The target is ATP synthase subunit delta from Flavobacteriales, or possibly one domain of it: MRISRAAIRYSKASLEYAIEKKVTSIIKNDFEYILLVLSNSDELNKFLPNPVISSRLKLDILHRIFPNLSKTTKSVIKLLSNKRRLSILGQVAEDFIHRLKIYEGKTTATVTTAIPLNEELKALVQEKVKSISNKLDVELINKVDPSIIGGMILNIEGKELNASVTNQIESYRRSLISNKNIA

The starting design is a 66-residue minibinder: SDEIRAEARRLDEYAARFYTPGEAEIDAALDQDDDEEEPYSDEELRIASRAWSKVARKYGLPSDLQ

Predicted structure:
């Protein structure tokens, strides 16, 4: 399905705002319900783009269909009403959910070490980063820089983690190497 | 409400970060915030009532429309 440029803009804006206000799950749930109703109502899908219907009436009807939306979801709908773009509500909701999945699934962490991490150590670092960052999934990138002297440098989304976090991970690494020497 | 209206304006500020050239002028020309509104026309109420009643029946919502 082709998505309008305006829908992408408002989806991105809504997502950045939701991340900052820490309401992403609430808005995601609201948008999933809106999409469910839109997918099952030919009348509503014909109603929203109808130019005879004022934006105010479209907004009133949407509030009656969806009486329990969160405040911020109502604010997104109000924004679309102000721009006479309620016809793209479904596209905004769909793109928001898509972008939220990418955001949650693509947290990138870079660990710089003198020697490549083996798979066991990569898994340990990845799990520790997931725990510290409270992220659903972490893409771990191991950069090898032989010039670093001991230890590791860890960055999440371009921000270096504090020394105490790095030391915890390094301590786990040393513990695993010690145990593995028992053969 | 005033909170919804204010939050919608903040969201619009976030949207401004993603304008391409020309879109800001189009958005500004379309933008409105209607506090005082004329009565709905009979035609638009009839269309809205049909859409509302079908949705209300399917999802068990109150069936009346003002």
């Amino acid at each position: 399905m082709r998505i309008s440029r305006a829908a992408i803009r408002y989806s991105k804006a809504s997502l950045e705002y939701a991340i900052e206000k820490k309401v992403t799950s609430i808005i995601k749930n609201d948008f999933e319900y809106i999409l469910l109703v839109l997918s099952n109502s030919d009348e509503l899908n014909k109603f929203l783009p109808n130019p005879v219907i004022s934006s105010r009436l479209k907004l009133d009807i949407l509030h009656r269909i969806f009486p329990n939306l969160s405040k911020t979801t109502k604010s997104v709908i109000k924004l679309l009403s102000n721009k006479r773009r309620l016809s793209i509500l479904g596209q905004v909701a769909e793109d928001f959910i898509h972008r939220l999945k990418i955001y949650e699934g693509k947290t990138t962490a870079t660990v710089t070490t003198a020697i490549p991490l083996n798979e066991e150590l990569k898994a340990l670092v990845q799990e520790k980063v997931k725990s510290i960052s409270n992220k659903l999934d972490v893409e771990l990138i191991n950069k090898v820089d032989p010039s670093i002297i001991g230890g590791m440098i860890l960055n999440i989304e371009g921000k270096e983690l504090n020394a105490s976090v790095t030391n915890q991970i390094e301590s786990y690494r040393r513990s695993l190497i010690s145990n593995k020497n028992i053969a | 409400s005033d909170e919804i209206r204010a939050e919608a304006r903040r969201l619009d500020e976030y949207a401004a970060r993603f304008y391409t050239p020309g879109e800001a002028e189009i958005d500004a020309a379309l933008d409105q915030d209607d506090d005082e509104e004329e009565p709905y026309s009979d035609e638009e109420l009839r269309i809205a009532s049909r859409a509302w009643s079908k949705v209300a029946r399917k999802y068990g919502l109150p069936s009346d429309l003002q």

The site is mostly helical, and the binder meets it in two main areas. Its first helix lies along target residues Y10, A13, Y17, V76 and L79. Its third helix covers a largely hydrophobic patch that includes the target's F47, I53, L57, I61 and I65. Between them, the second helix and a long acidic loop face the target's positively charged R9, R56, K78, K83 and R85.

Every structure and binding effect described here comes from computation, and none has been measured. Each mutant is made from the running best and compared with it.

What happens with A51→I, in the binder's third helix? Predicted affinity stays about the same, so the starting design remains the running best. Isoleucine is much larger than alanine, yet it rests against the same target residues, E43 and F47. Nearby, binder A48 loses its contact with F47, and in the loop D33 loses a salt bridge to target K78. The added bulk finds no new partner.

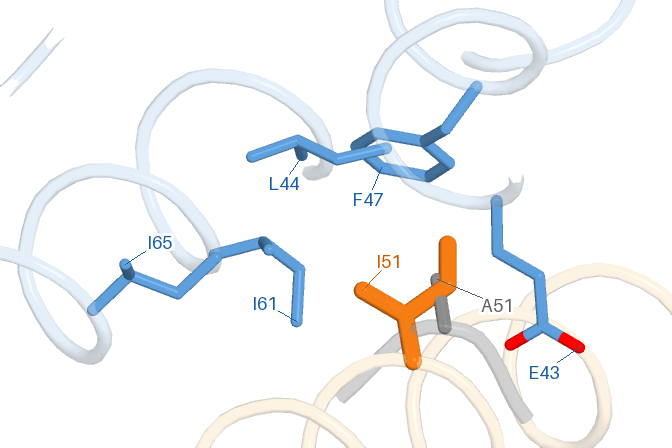
A51→I beside target E43, L44 and F47, with the old side chain in gray, the new one in orange and the target's residues in blue. These views use one predicted model apiece and draw its polar contacts as dashes; some don't hold up in repeat predictions, and the text doesn't count them.

How does Y19→S, in the loop after the first helix, fare? The modelled interface improves, and this mutant becomes the running best. Tyrosine leans against target R9, whereas the small serine makes a hydrogen bond to it, and binder E23 now also packs against that arginine. Binder D27 gives up a hydrogen bond to target Y10 and its salt bridge and packing with K83. A better polar fit around R9 plausibly outweighs those losses.

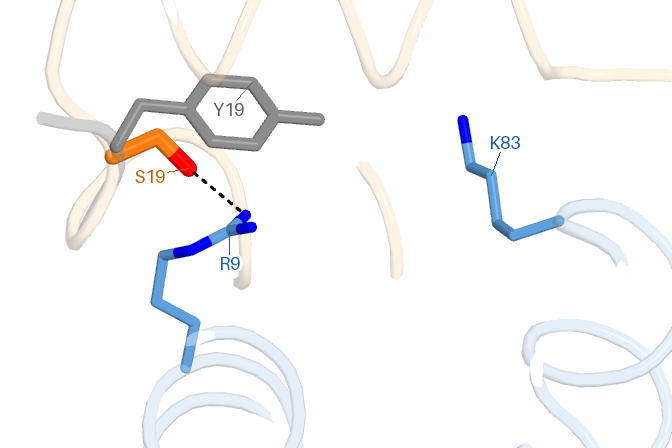
Y19→S, shown with target R9 and K83.

Does D31→E change anything in the acidic loop? Computed binding holds level, and D31 stays. Glutamate carries the same charge on a chain one carbon longer, and both residues lie against target K83 and form a salt bridge with it. A flexible lysine can probably accommodate either length.

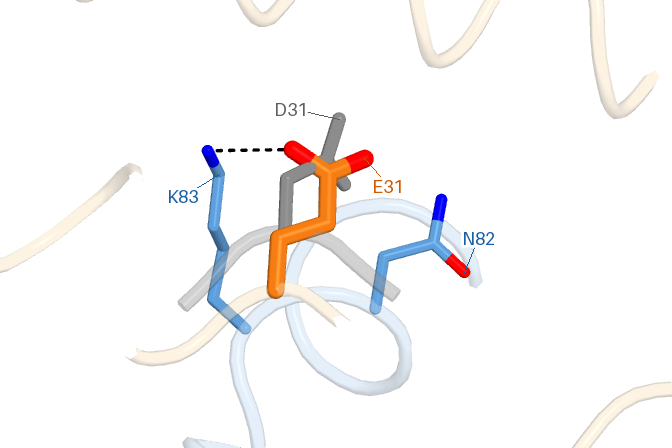
D31→E next to target N82 and K83.

What about I4→Q, near the start of the first helix? Predicted affinity decreases, and the mutation is dropped. Isoleucine sits against target K74 and K78, while glutamine keeps only K78. Binder R5 is no longer close to the like-charged K78, but any relief from that is evidently too little. Lysine has a long hydrocarbon stem beneath its charged tip, which may be why a nonpolar side chain suits this spot.

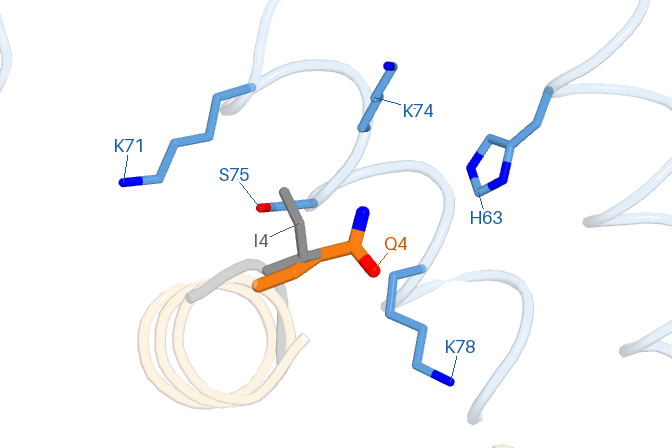
I4→Q among target K71, K74, S75 and K78.

Further along that helix, what does D12→A do? The predicted effect is neutral, so the running best is unchanged. Aspartate touches target L79 and forms a salt bridge with K83, whereas alanine loses the bridge and only grazes L79. Exposed salt bridges often contribute little because water competes for both charges, and alanine's preference for helices could also offset the loss.

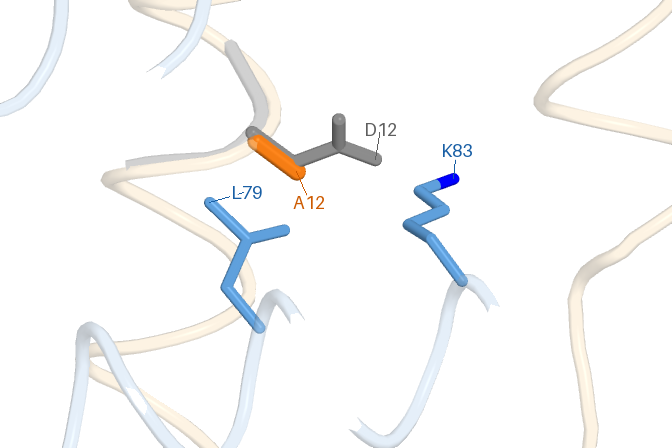
D12→A with target L79 and K83.

And D12→G, at the same position? This mutant scores about level with the running best, and D12 is retained. Glycine likewise makes no bridge to target K83 and hardly reaches L79. Since glycine is a poor helix former, helix preference cannot easily explain both results. The simpler inference is that the aspartate's contacts add little overall.

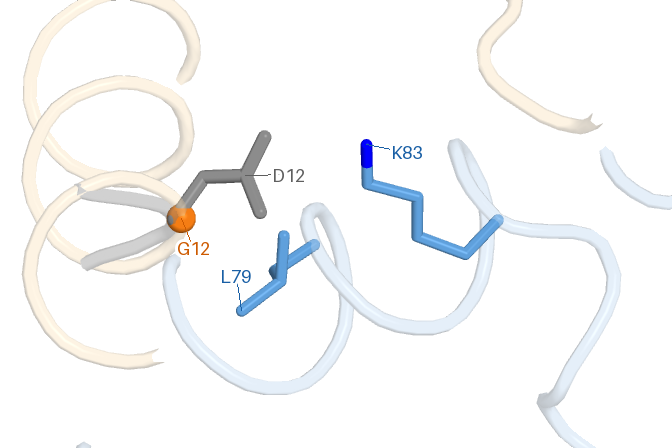
D12→G with target L79 and K83.

Back in the third helix, how does A51→V turn out? Computed binding goes up, and V51 joins S19 in the running best. Alanine at this stage touches only target F47, while valine reaches E43, L44 and F47. The larger isoleucine, tried before S19 was present, made no contact with L44 and brought no gain. Together these results suggest a small hydrophobic recess where fit matters more than bulk.

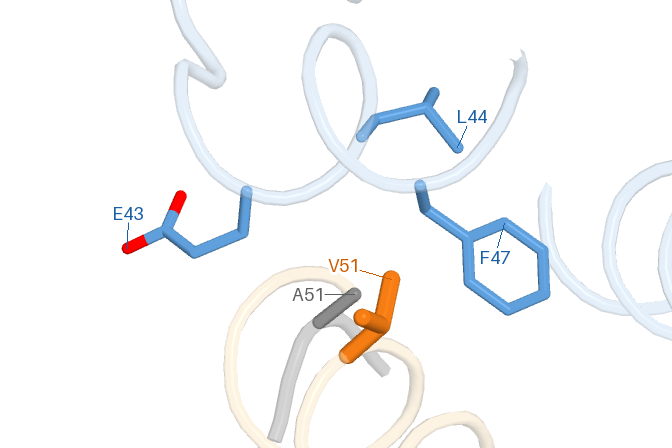
A51→V beside target E43, L44 and F47.

What is the effect of I4→V in the first helix? Predicted affinity is essentially unchanged, and isoleucine stays. Valine is one carbon smaller but keeps the same contacts with target K74, S75 and K78, although binder Q32 stops packing against N82 elsewhere. Set beside the glutamine result, this suggests that position 4 benefits from a branched, nonpolar side chain, with some latitude in size.

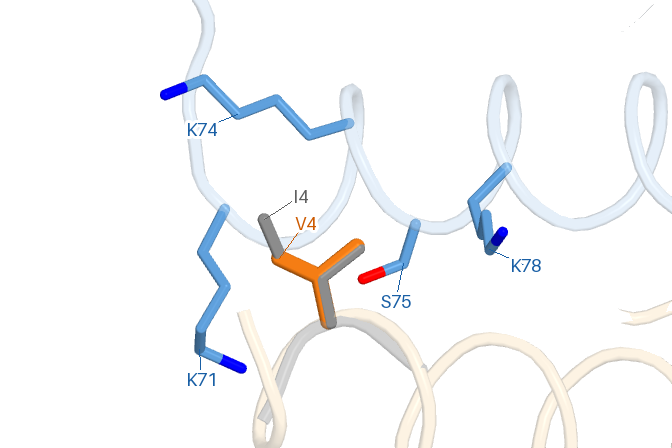
I4→V among target K71, K74, S75 and K78.

How does the binder's final loop respond to L61→A? The modelled interface is no better or worse, and the mutation is left behind. Leucine rests on target I65, while alanine has no lasting contact with the target. Binder Q32's packing against N82 and E44's side-chain hydrogen bond to S54 also disappear. Binder W52 and V55 both cover I65 too, which may make the leucine dispensable.

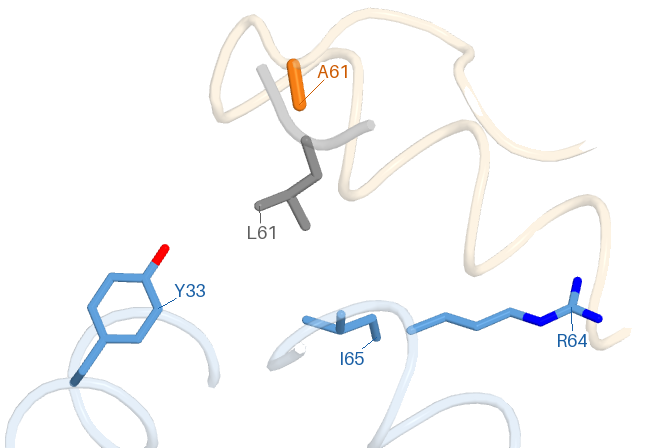
L61→A near target Y33, R64 and I65.

What comes of E44→Y, early in the third helix? The modelled interface deteriorates, so E44 is kept. Glutamate lies against target I53 and L57 and hydrogen bonds to both the backbone and the side chain of S54. Tyrosine keeps L57 but shifts to V52, touching it and bonding to its backbone. Other contacts rearrange as well: binder D35 gains a salt bridge to target K78, for example, while A48 loses F47 and V51 loses target E43. The likely cost is the carboxylate's grip on S54, which an aromatic ring with a single hydroxyl does not reproduce.

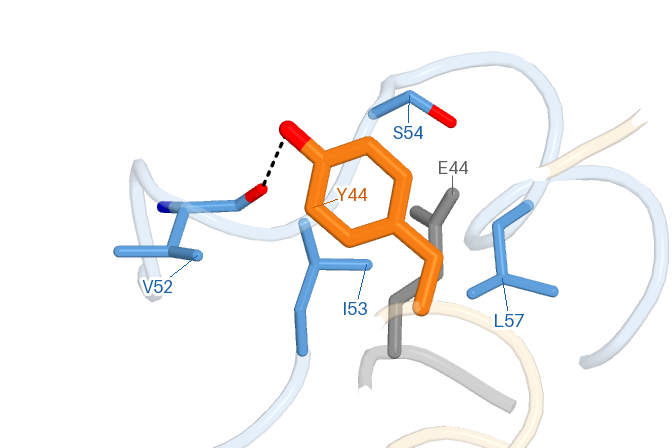
E44→Y with target V52, I53, S54 and L57.

Does E7→D, in the first helix, make a difference? Computed binding barely moves, and E7 remains. Glutamate packs against and hydrogen bonds to target Y17, T72 and S75. The shorter aspartate keeps the bonds to Y17 and S75, loses T72 and picks up a salt bridge with K71, while binder R10 comes to rest on Y17. It looks like a roughly even trade.

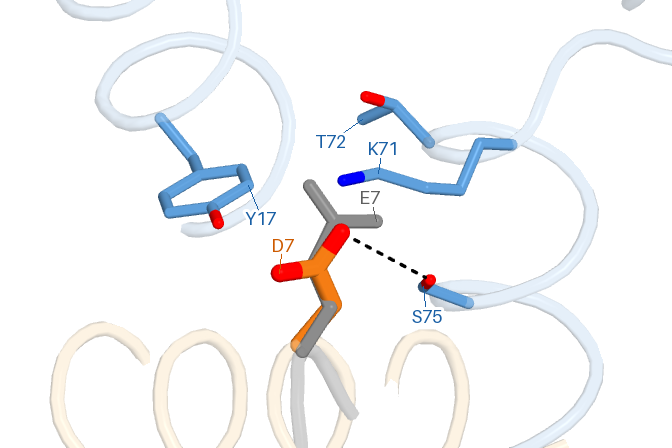
E7→D with target Y17, K71, T72 and S75.

What does W52→Y do in the middle of the third helix? Predicted affinity increases, and Y52 is carried forward with S19 and V51. Both aromatic rings lie against target R64 and I65, so the contacts at this position do not explain the gain. A hydrogen bond does appear between binder Y59 and target N40. The smaller ring may let the helix settle differently, but that is only an inference.

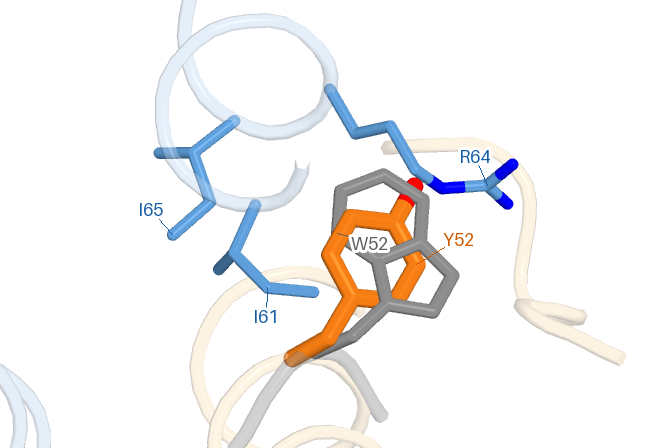
W52→Y beside target I61, R64 and I65.

How about D34→F, in the acidic loop? It scores on a par with the running best and is not adopted. Aspartate touches only target R56, whereas phenylalanine spreads across S55, R56 and S81. These are polar partners, and a ring on a presumably mobile loop may bury too little surface to profit from its wider reach.

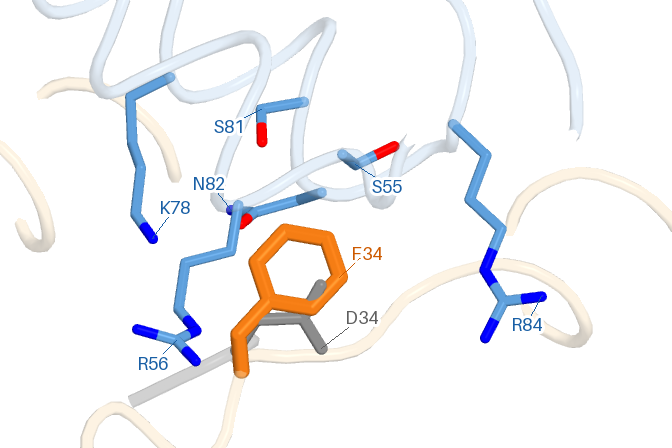
D34→F near target S55, R56 and S81.

What happens with K58→T, toward the end of the third helix? The predicted effect is negligible, and K58 stays. Lysine donates a hydrogen bond to the backbone of target N40, while the shorter threonine makes no consistent contact. In the loop, binder Q32 gains packing against target R84 and E36 loses a backbone hydrogen bond to R56. The lysine's bond appears to be worth little, perhaps because it requires holding a long, flexible chain in place.

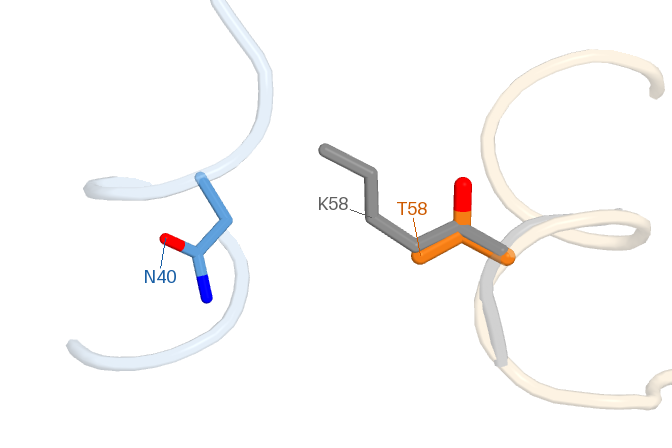
K58→T with target N40.

How does A48→L, in the same helix, compare? It scores below the running best, so alanine is kept. Alanine's methyl group nestles among target F47, L57 and I61. Leucine retains L57 and I61 but loses F47 and reaches toward R64. Despite some new loop contacts, binder E36 and Y40 lose hydrogen bonds to target R56, and binder E43 leaves V52. Leucine is probably too large for this space and disturbs how the helix sits.

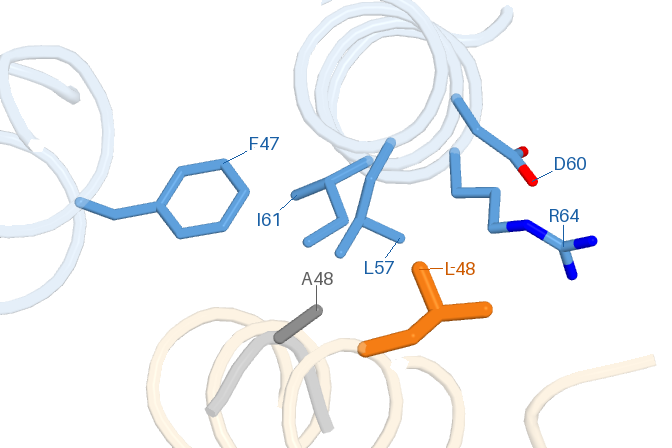
A48→L among target F47, L57, D60, I61 and R64.

Near the binder's C terminus, what does D64→S bring? Computed binding is much the same, and the running best stands. Aspartate only brushes target R64, and serine has no stable contact at all. Although the original charges are complementary, they form no salt bridge in the model, so there seems to be little to lose.

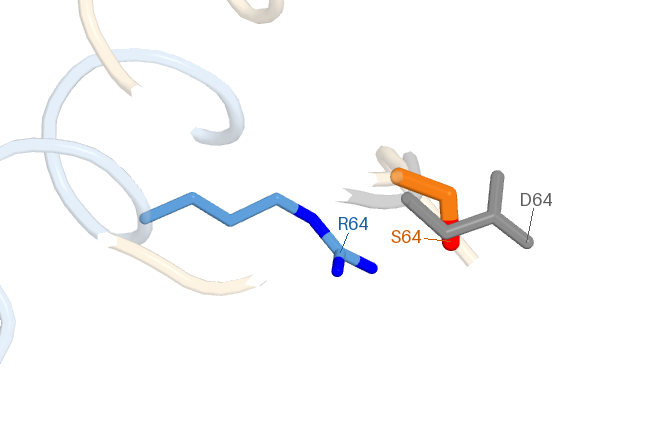
D64→S with target R64.

What follows from V55→L in the third helix? Predicted affinity holds steady, and V55 remains. Leucine keeps valine's contact with target I65 and adds L44, and binder D34 gains a salt bridge to K78. Against that, binder K54 loses its salt bridge to target E43, and the hydrogen bonds from Y59 to N40 and from E36 to R56 are gone. The gains and losses may simply cancel.

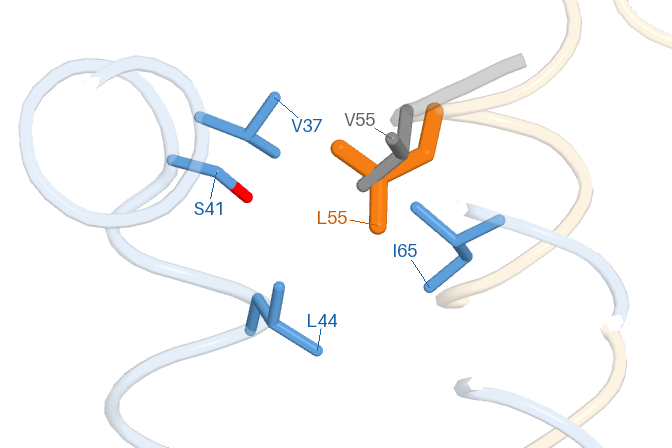
V55→L near target V37, S41, L44 and I65.

And what about the binder's E43→L, near the start of that helix? The modelled interface neither improves nor deteriorates, and the mutation is not kept. Both side chains lie against target V52. Leucine is the closer chemical match for a valine, but it gains no other partner, and the hydrocarbon part of glutamate may already do the same job.

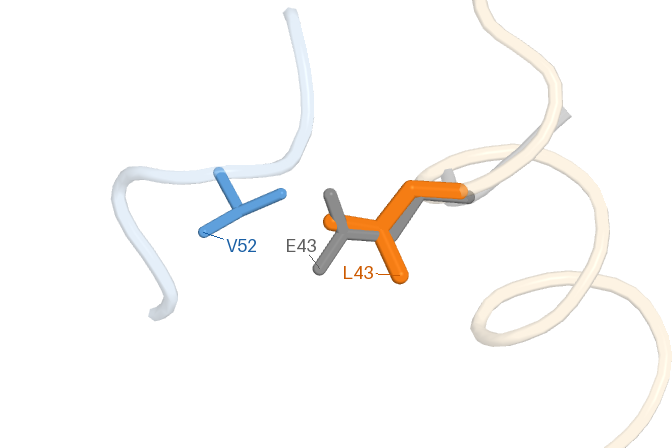
Binder E43→L with target V52.

The best design overall carries Y19→S + A51→V + W52→Y. It scores far above the starting design, and its interface is predicted with confidence.

Its sequence is: SDEIRAEARRLDEYAARFSTPGEAEIDAALDQDDDEEEPYSDEELRIASRVYSKVARKYGLPSDLQ

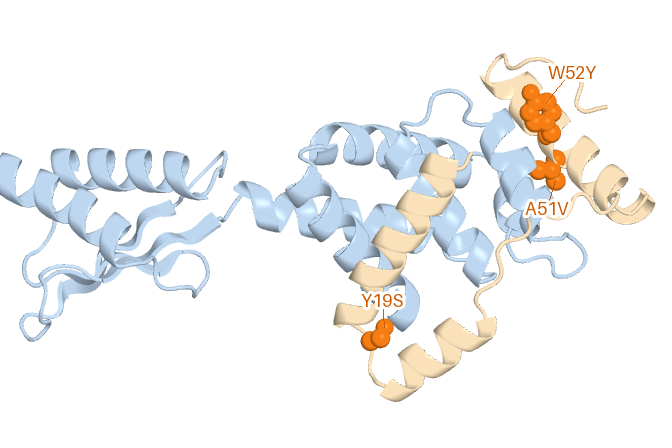
The final complex, with the target in pale blue, the binder in pale orange and the side chains that differ from the start as orange spheres.

So what does this target want from a binder? On the third helix, the predictions favor side chains closely matched in size to the target's hydrophobic patch. That means a small alanine at 48 among target F47, L57 and I61, a valine at 51 reaching L44 and F47, and tyrosine in preference to tryptophan at 52, against R64 and I65. At the edge of that patch, they favor glutamate at 44, hydrogen bonded to target S54.

Across the rest of the site, they favor a branched nonpolar residue at binder position 4, against target K74 and K78, and a small hydrogen-bonding serine at 19, beside R9. Either acidic residue serves at 7 and 31. Binder L11, Y14 and F18 supply further packing, E23 and D27 pair with target arginines, and Y40 bonds to R56 and D60, although no mutant tests these positions.

The changes to avoid, according to the predictions, are a polar glutamine at 4, a tyrosine in place of the carboxylate at 44 and a bulky leucine at 48. Positions 12, 34, 43, 55, 58, 61 and 64 tolerate the substitutions tried without benefiting from them. Touching more of the target does not by itself raise computed binding, and the predictions favor side chains that fit the space and chemistry available.